Designing a minibinder against 2-oxo-4-hydroxy-4-carboxy-5-ureidoimidazoline decarboxylase

The target is 2-oxo-4-hydroxy-4-carboxy-5-ureidoimidazoline decarboxylase from Lipacirellulaceae, an enzyme of uric acid breakdown. The site on it spans helices and loops and mixes charged and nonpolar side chains. The binder is a 68-residue helical minibinder. All structures and outcomes here are computed, not measured, so each statement about binding is a prediction from a modeled interface.

Target sequence: MTDRTRWLNGLTPDAAREQFCRCCGATWWCDQMAASRPFADERALATAADAAFDAMPRDAWLEAFTSHPKIGDVDSLRMKFAGNKEWSGGEQAGVSTADEATIQRLADGNDAYAARFGYLFIVCATGKSATEMLAILEGRLGNDDATEFSIAAGEQRKITHLRLAKLEPQ

Starting binder: QMTPEEVFEEVLDLLFLEGDPAAALRAMKRLADIAKNSKSKKDRKKAKKYLKISIKRYKFVLKKRAAQ

Here is the predicted structure of the unmutated complex.
């Protein structure tokens, strides 16, 4: 039993739900995870997460998809990706930026995605450039509803595992 | 050991991809530590600039959440 799993196993049911909801916003999933305690180790934690997802009903998936922060608008993307004139020389090295055209296409694409599918564009974006995200988004806009739902569910699953691996006491 | 650039990119991901300003604030504290304590004068200077930028981005995200 790791420190993380020992900590999670020792929480009250309400506190455990709260911690799991930091990883995935579907309250059904959070309830299942809290009820699946105790976890013997990190592998058991990850297995329980996948088992809960495998059993998850559609409305819980939609709750997960819509509980993400709404920060895909143009102003948020500009704030994330725009170059900053306060940067000089090597200070910009290793910092991801994007030109205005890419930022605008991302914002428009996010709006088009939500209009078409009825939920936010879900992608495990850690480590991806704005250009990579745009290519993914534009490709997925062409999917049928069932295909896209399955892909979004897979991305939510990846995001949840990354968040579980970082989960720690306050 | 993370460079100031790597910590700053983590702050941006936490603010704008993960939407977790509490975690972003913790990462900003690491920038502040580099700005104060790094043996590299170049890294201290970069971390100070990144921290200033991070504070602006953090405030933007908090204001946007309050308006939602």
């Amino acid at each position: 039993m790791t420190d993380r799993t020992r900590w999670l196993n020792g929480l009250t049911p309400d506190a455990a739900r709260e911690q799991f909801c930091r990883c995935c916003g579907a309250t059904w999933w959070c309830d299942q995870m809290a009820a699946s305690r105790p976890f013997a180790d990190e592998r058991a934690l990850a297995t329980a997460a996948d088992a809960a997802f495998d059993a998850m009903p559609r409305d819980a998936w939609l709750e997960a998809f819509t509980s993400h922060p709404k920060i895909g608008d143009v102003d948020s993307l500009r704030m994330k990706f725009a170059g900053n004139k306060e940067w000089s020389g090597g200070e910009q090295a290793g910092v991801s930026t994007a030109d205005e055209a890419t930022i605008q296409r991302l914002a428009d694409g996010n709006d088009a995605y939500a209009a078409r599918f009825g939920y936010l564009f879900i992608v495990c974006a850690t480590g991806k450039s704005a250009t990579e995200m745009l290519a993914i988004l534009e490709g997925r806009l062409g999917n049928d509803d069932a295909t896209e739902f399955s892909i979004a569910a897979g991305e939510q699953r990846k995001i949840t595992h990354l968040r579980l691996a970082k989960l720690e006491p306050q | 050991q993370m460079t100031p650039e790597e910590v700053f990119e983590e702050v941006l991901d936490l603010l704008f991809l993960e939407g977790d300003p509490a975690a972003a604030l913790r990462a900003m504290k690491r920038l502040a530590d580099i700005a104060k304590n790094s043996k590299s004068k170049k890294d201290r200077k970069k971390a100070k600039k990144y921290l200033k930028i991070s504070i602006k981005r953090y405030k933007f995200v908090l204001k946007k959440r309050a308006a939602q």

At the start, the binder meets the target mainly through helices 1 and 3. Each round edits the working design, meaning the best one so far, and is judged against it.

1. Binder Glu9 to Val, in helix 1, leaves predicted binding essentially unchanged. Glu9 forms a salt bridge with target Lys80, whereas valine only grazes target Ala93, Gly94 and Val95. Binder Leu12 and Asp13 also lose Lys80, while binder Lys49 gains packing on target Trp87. The lost contacts seem either to be worth little or to be offset. The working design keeps Glu9.

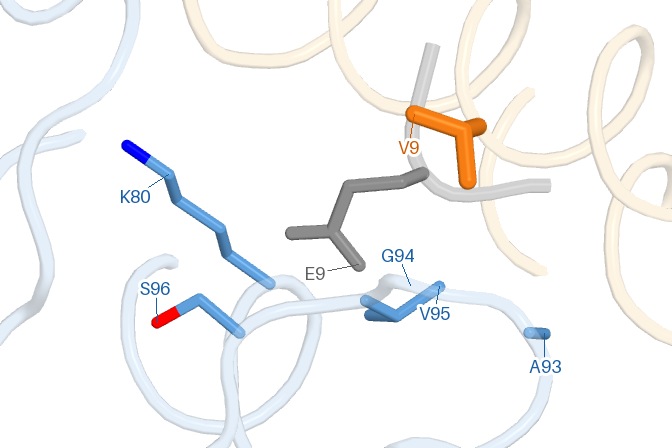
Binder Glu9 to Val near target Lys80, Ala93, Gly94 and Val95, with the old side chain gray, the new one orange and target residues blue. In every panel, a dashed line is a polar contact in that particular model; a bond that most other predictions lack is treated as absent in the text.

2. With Phe16 to Asp in helix 1 and Lys45 to Glu in helix 3, the binder ranks worse. Phe16 lies against target Ser76, Met79 and Lys80, while Lys45 has no lasting contact. The model cannot place the variant reliably, so its new contacts are unknown. Trading a packed ring for a small charged group is the likelier cause, although the edits are not separated. Neither is kept.

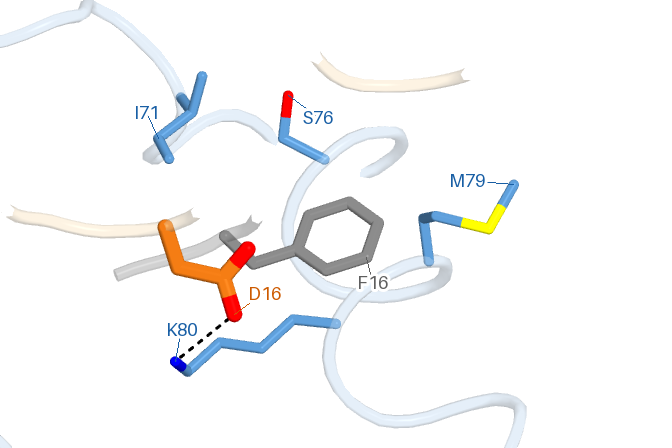
Binder Phe16 to Asp, with target Ile71, Ser76, Met79 and Lys80.

3. Binder Phe16 to Asp, now paired with Arg57 to Ile in helix 3, reduces predicted binding. Arg57 rests on target Met79 and donates a hydrogen bond to its backbone, which an isoleucine side chain cannot do. No dependable pose emerges, but both edits plausibly weaken the modeled hold around Met79, and both are dropped.

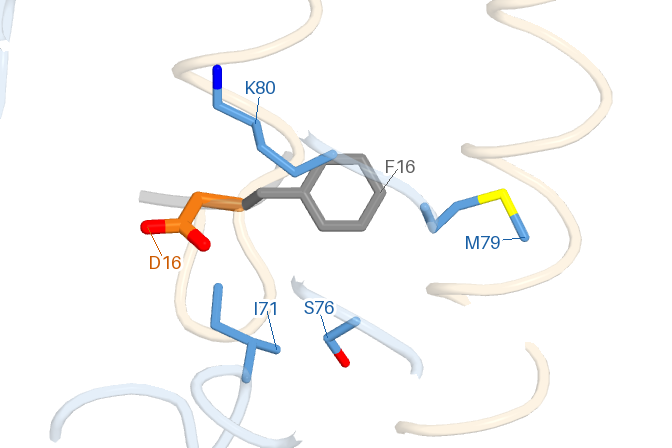
Binder Phe16 to Asp, with the variant laid onto the earlier pose beside target Ile71, Ser76, Met79 and Lys80.

4. Binder Glu18 to Thr, in helix 1, ranks about the same. Glu18 has a salt bridge to target Lys166 and a backbone hydrogen bond with target Arg163; threonine bonds to Arg163 and packs against it. The pose shifts, bringing binder Asp13 to target Thr126 and binder Phe16 to target Ile71, at the cost of some contacts with target Lys80 and Val95. Gains and losses appear to cancel, and the edit is not retained.

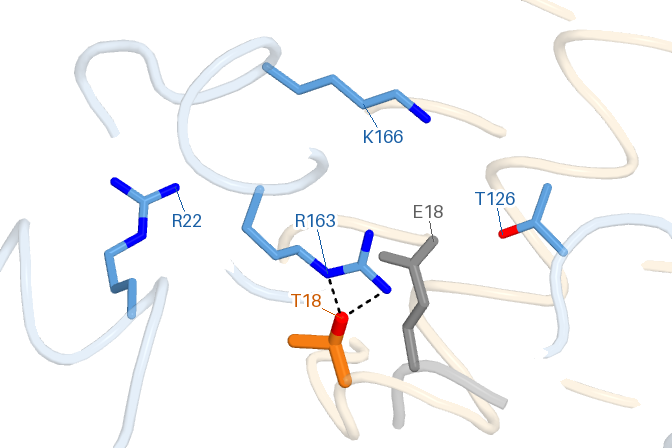
Binder Glu18 to Thr, with target Arg22, Thr126, Arg163 and Lys166.

5. Binder Phe16 to Pro is predicted to impair binding severely. The ring that covers target Ser76, Met79 and Lys80 is gone, and the variant has no trustworthy placement. Proline also lacks the backbone amide hydrogen that a helix uses, so it may distort helix 1 as well. Phe16 stays.

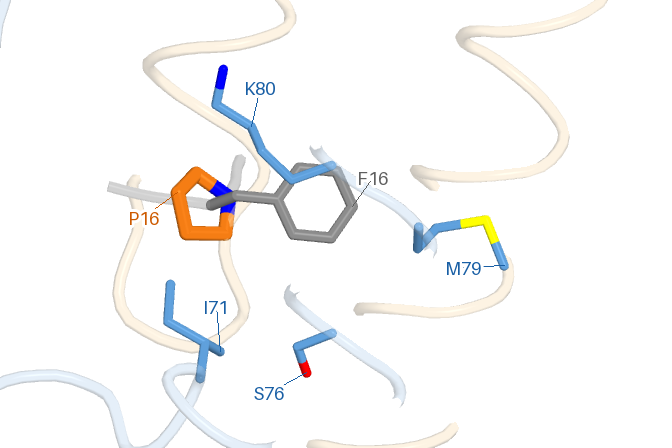
Binder Phe16 to Pro, with the variant overlaid on the earlier pose near target Ile71, Ser76, Met79 and Lys80.

6. Leu15 to Tyr, in helix 1, makes the binder less likely to bind, by the model. Leu15 only brushes target Ile71, and the tyrosine variant's pose is uncertain, so the contacts do not explain the result. The larger ring may simply fit poorly here. The edit is discarded.

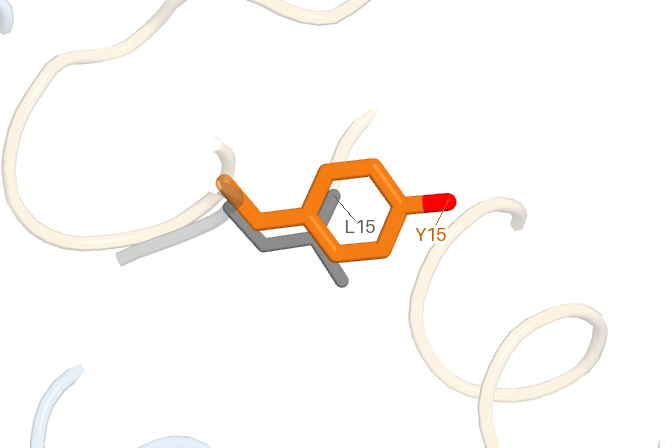
Binder Leu15 to Tyr, with no target residue near enough to be drawn.

7. Combining Phe8 to Trp in helix 1 with Arg57 to Asp gives a binder that ranks lower. Phe8 sits against target Trp87 and Val95, and Arg57 bonds to the backbone of target Met79; the new contacts cannot be read with confidence. Tryptophan may be too bulky, and aspartate cannot donate a hydrogen bond to a backbone carbonyl. Either could be responsible, and neither goes forward.

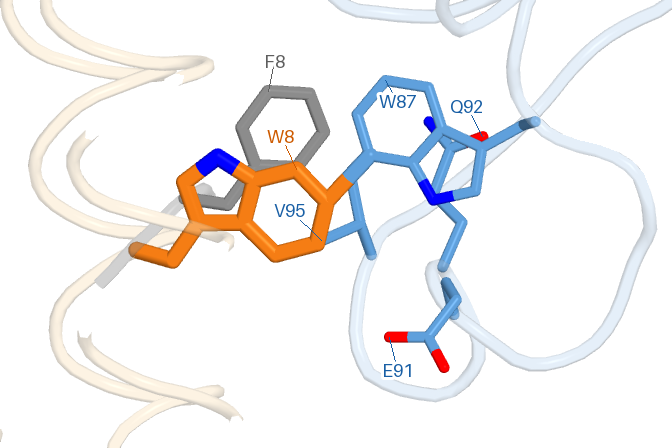
Binder Phe8 to Trp, with target Trp87, Glu91, Gln92 and Val95.

8. Binder Glu18 to Phe improves predicted binding. The salt bridge to target Lys166 and the backbone bond with Arg163 give way to a ring lying across target Ile159, Leu162 and Arg163. The pose shifts, and again binder Asp13 reaches target Thr126 and binder Phe16 reaches target Ile71. Round 4 gains those same partners without benefit, so the improvement probably comes from covering the nonpolar side chains of Ile159 and Leu162. Phe18 enters the working design.

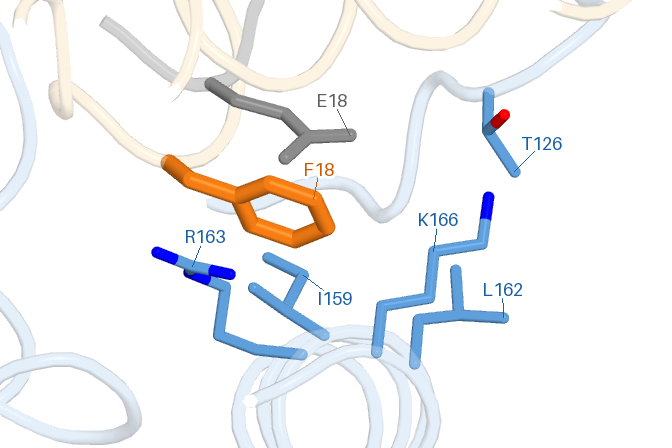
Binder Glu18 to Phe, with target Ile159, Leu162, Arg163 and Lys166.

9. Predicted binding falls sharply with binder Asp13 to Arg and Arg57 to Leu. Asp13, in helix 1, hydrogen-bonds to target Thr126, and Arg57 now bonds to the backbone of target Met79 and Ala82. The model finds no convincing pose for the variant. Leucine cannot supply those backbone bonds, and a long cation may not fit where the short aspartate does, but their shares are unknown. Both edits are rejected.

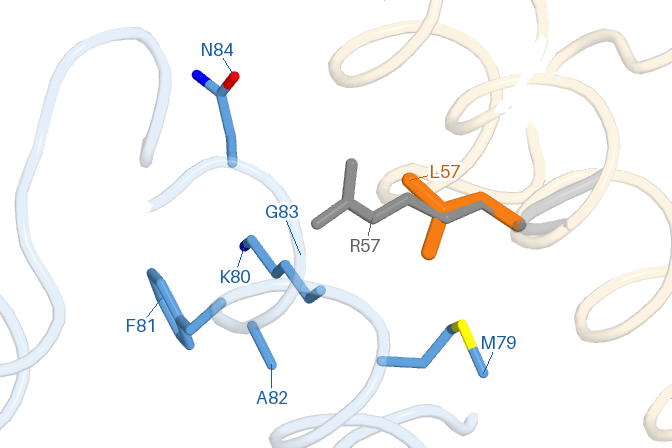
Binder Arg57 to Leu, with the variant laid onto the earlier pose beside target Met79 through Asn84.

10. The binder carrying Phe16 to Tyr and, at its C-terminal end, Gln68 to Arg ranks far worse. Phe16 contacts target Ile71, Met79 and Lys80; tyrosine keeps Ile71 and Lys80 but loses Met79. Binder position 68 only skims target Lys70 before and after. This suggests that the added hydroxyl suits the largely nonpolar spot poorly, though an effect of Arg68 is not excluded. The working design stays as it is.

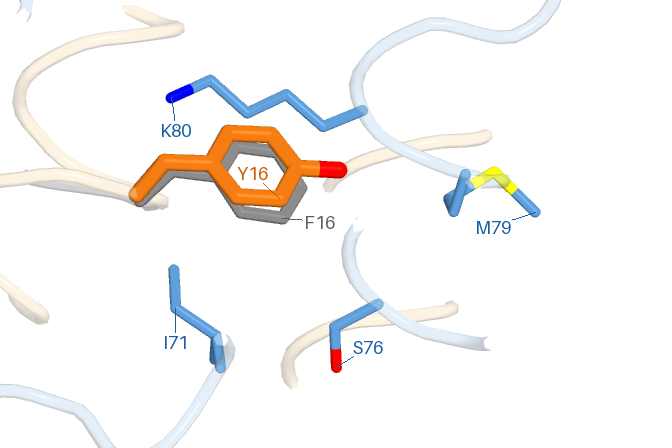
Binder Phe16 to Tyr, with target Ile71, Ser76, Met79 and Lys80.

11. Binder Arg57 to Phe and Phe60 to Lys, both in helix 3, greatly reduce predicted binding. Arg57 bonds to the target backbone at Met79 and Ala82, and Phe60 covers target Asp75, Ser76 and Met79. The variant cannot be positioned reliably. It still offers a ring and a positive charge, but in exchanged places, which suggests that where each sits matters. Neither edit is kept.

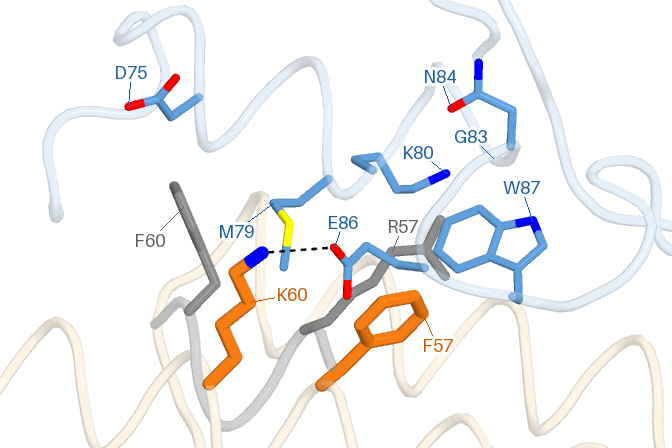
Binder Arg57 to Phe and Phe60 to Lys, with target Asp75, Met79, Lys80 and Asn84.

12. Binder Leu17 to Trp, in helix 1, ranks far lower. Leucine rests on target Ile159, whereas tryptophan reaches target Lys80, Val123, Ala125 and Met133. The pose moves, separating binder Asp13 from target Thr126 and binder Lys56 from target Met79. The large ring seems to win its own contacts by displacing others, so Leu17 stays.

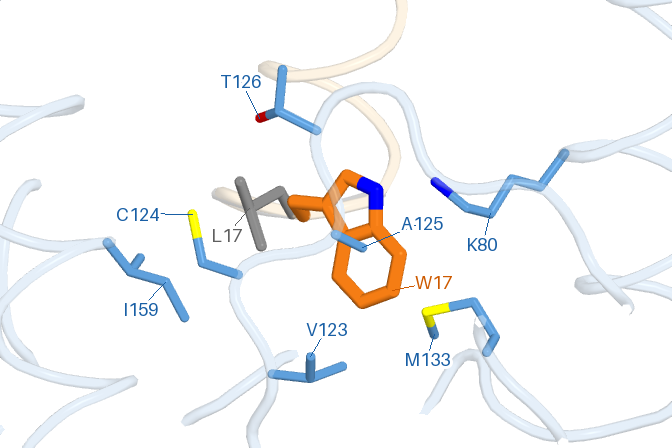
Binder Leu17 to Trp, with target Lys80, Val123, Ala125, Met133 and Ile159.

13. Binder Lys64 to Pro, late in helix 3, is predicted to impair binding. Lys64 forms a salt bridge with target Asp73, while proline makes no persistent contact. Binder Arg65 takes over that bridge and also bonds to target Ser76, so the lost charge pair alone is a weak explanation. Proline may be disturbing the helix. The edit is dropped.

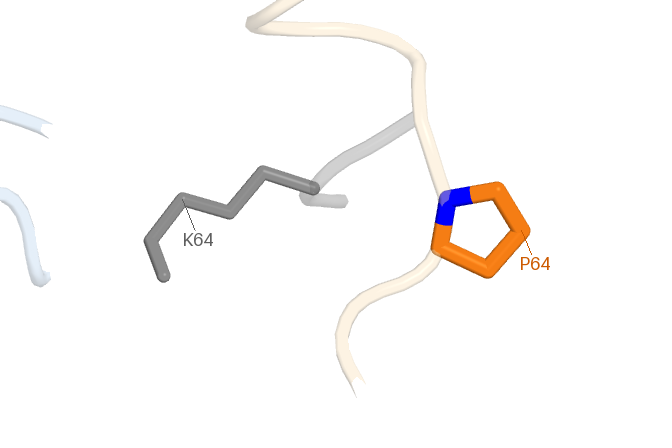
Binder Lys64 to Pro, with the old binder laid onto the new pose and no target residue close enough to be drawn.

14. With Phe16 to Glu, the binder is much less likely to bind, by the model. The ring packed against target Ile71, Met79 and Lys80 is removed, and no reliable pose results. Glutamate is comfortable in helices, so this single edit points more clearly than proline does to a need for nonpolar packing, even with a target lysine nearby. Phe16 remains.

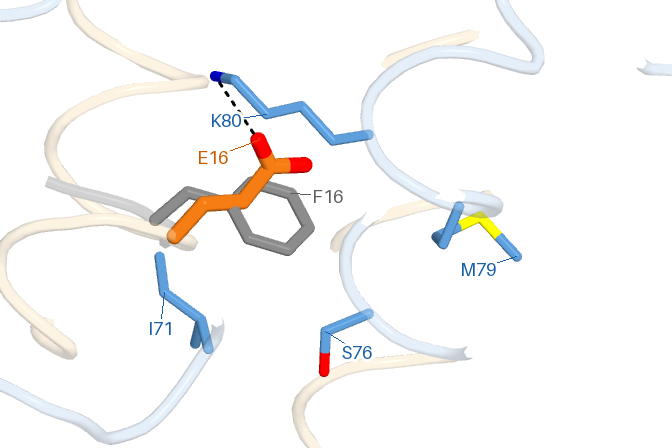
Binder Phe16 to Glu, with target Ile71, Ser76, Met79 and Lys80.

15. With Glu5 to Phe and Leu12 to Arg, both in helix 1, the binder ranks higher. Neither old residue holds a steady contact in the working design. Phe5 now lies on target Lys85 and Glu86, while Arg12 lightly meets target Lys80, Asn84, Thr126 and Gly127. Binder Phe8 gains target Gly83, and binder Lys46 and Tyr50 engage target Trp87, although binder Asp13 loses its bond to target Thr126. Broader coverage of the loop around Lys85 may explain the gain, which belongs to the pair. Both edits are carried forward.

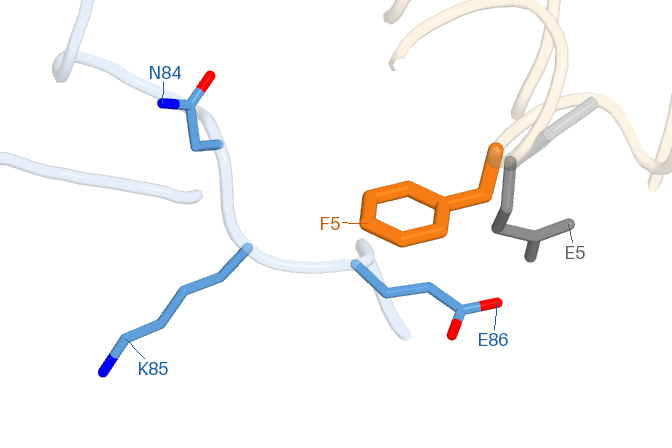
Binder Glu5 to Phe, with target Asn84, Lys85 and Glu86.

16. Binder Arg57 to Lys is predicted to improve binding. By now Arg57 bonds to the backbone of target Met79, Lys80 and Ala82, and also to Asn84. Lysine gives up Asn84 but keeps the backbone bonds and the packing on Met79. Elsewhere, binder Phe5 gains target Asn84, binder Lys45 bonds to target Gly89, and binder Asp13 recovers its bond to target Thr126. The compact ammonium group may fit the cluster of carbonyls more neatly, letting nearby contacts settle. Lys57 joins the working design.

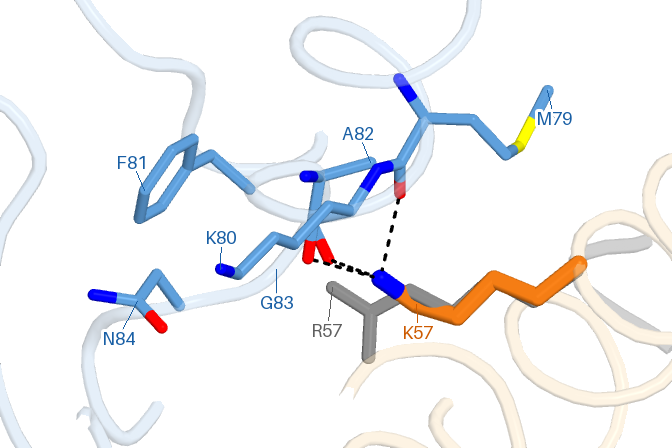
Binder Arg57 to Lys, with target Met79 through Asn84.

17. Predicted binding is reduced by binder Phe18 to Gln. Glutamine stays against target Arg163 and makes a backbone hydrogen bond with it, but no longer covers target Ile159 and Leu162. Binder Asp20 also loses its salt bridge to Arg163, and binder Asp13 its bond to target Thr126. As with glutamate and threonine, polar contacts here seem a poor substitute for nonpolar coverage. Phe18 is retained.

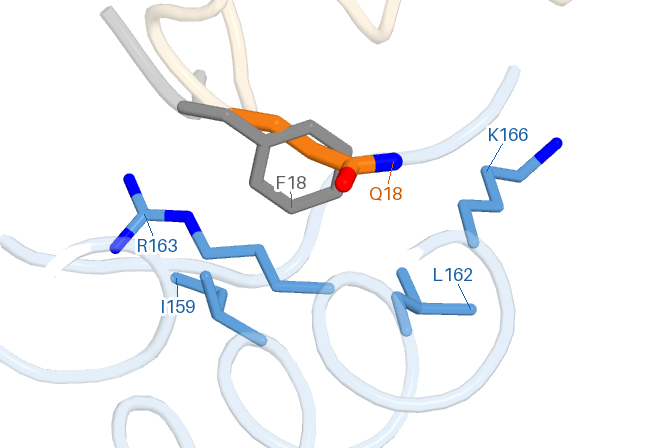
Binder Phe18 to Gln, with target Ile159, Leu162, Arg163 and Lys166.

The best design overall comes from round 16 and carries Glu5 to Phe, Leu12 to Arg, Glu18 to Phe and Arg57 to Lys. It ranks far better than the start, and the model is confident of its interface.

Final binder: QMTPFEVFEEVRDLLFLFGDPAAALRAMKRLADIAKNSKSKKDRKKAKKYLKISIKKYKFVLKKRAAQ

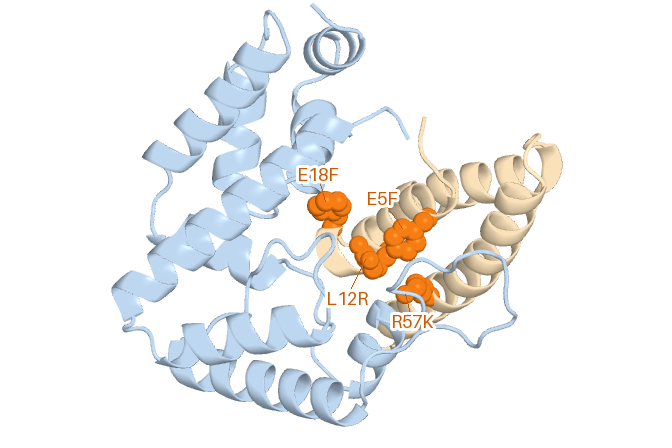
The whole final complex, with the target pale blue, the binder pale orange and side chains that differ from the start as orange spheres.

The predictions favor a binder with nonpolar anchors on helix 1: Phe16 against target Ile71, Met79 and Lys80, a modestly sized Leu17 against Ile159, and Phe18 across Ile159, Leu162 and Arg163. Binder Phe5 and Arg12 are favored as a pair, with the ring on target Asn84 through Glu86 and the arginine bonded to Asn84. On helix 3, the predictions favor a positively charged hydrogen-bond donor at position 57, lysine over arginine, facing the target backbone at Met79, Lys80 and Ala82. Binder Phe60 on target Met79 and binder Lys64 beside target Asp73 extend that face.

The model disfavors glutamate at binder position 16, proline at 16 or 64, tyrosine at 15, tryptophan at 17, and polar side chains in place of Phe18. Aspartate or tyrosine at 16 and nonpolar or acidic residues at 57 also look unfavorable, although that evidence comes only from paired edits.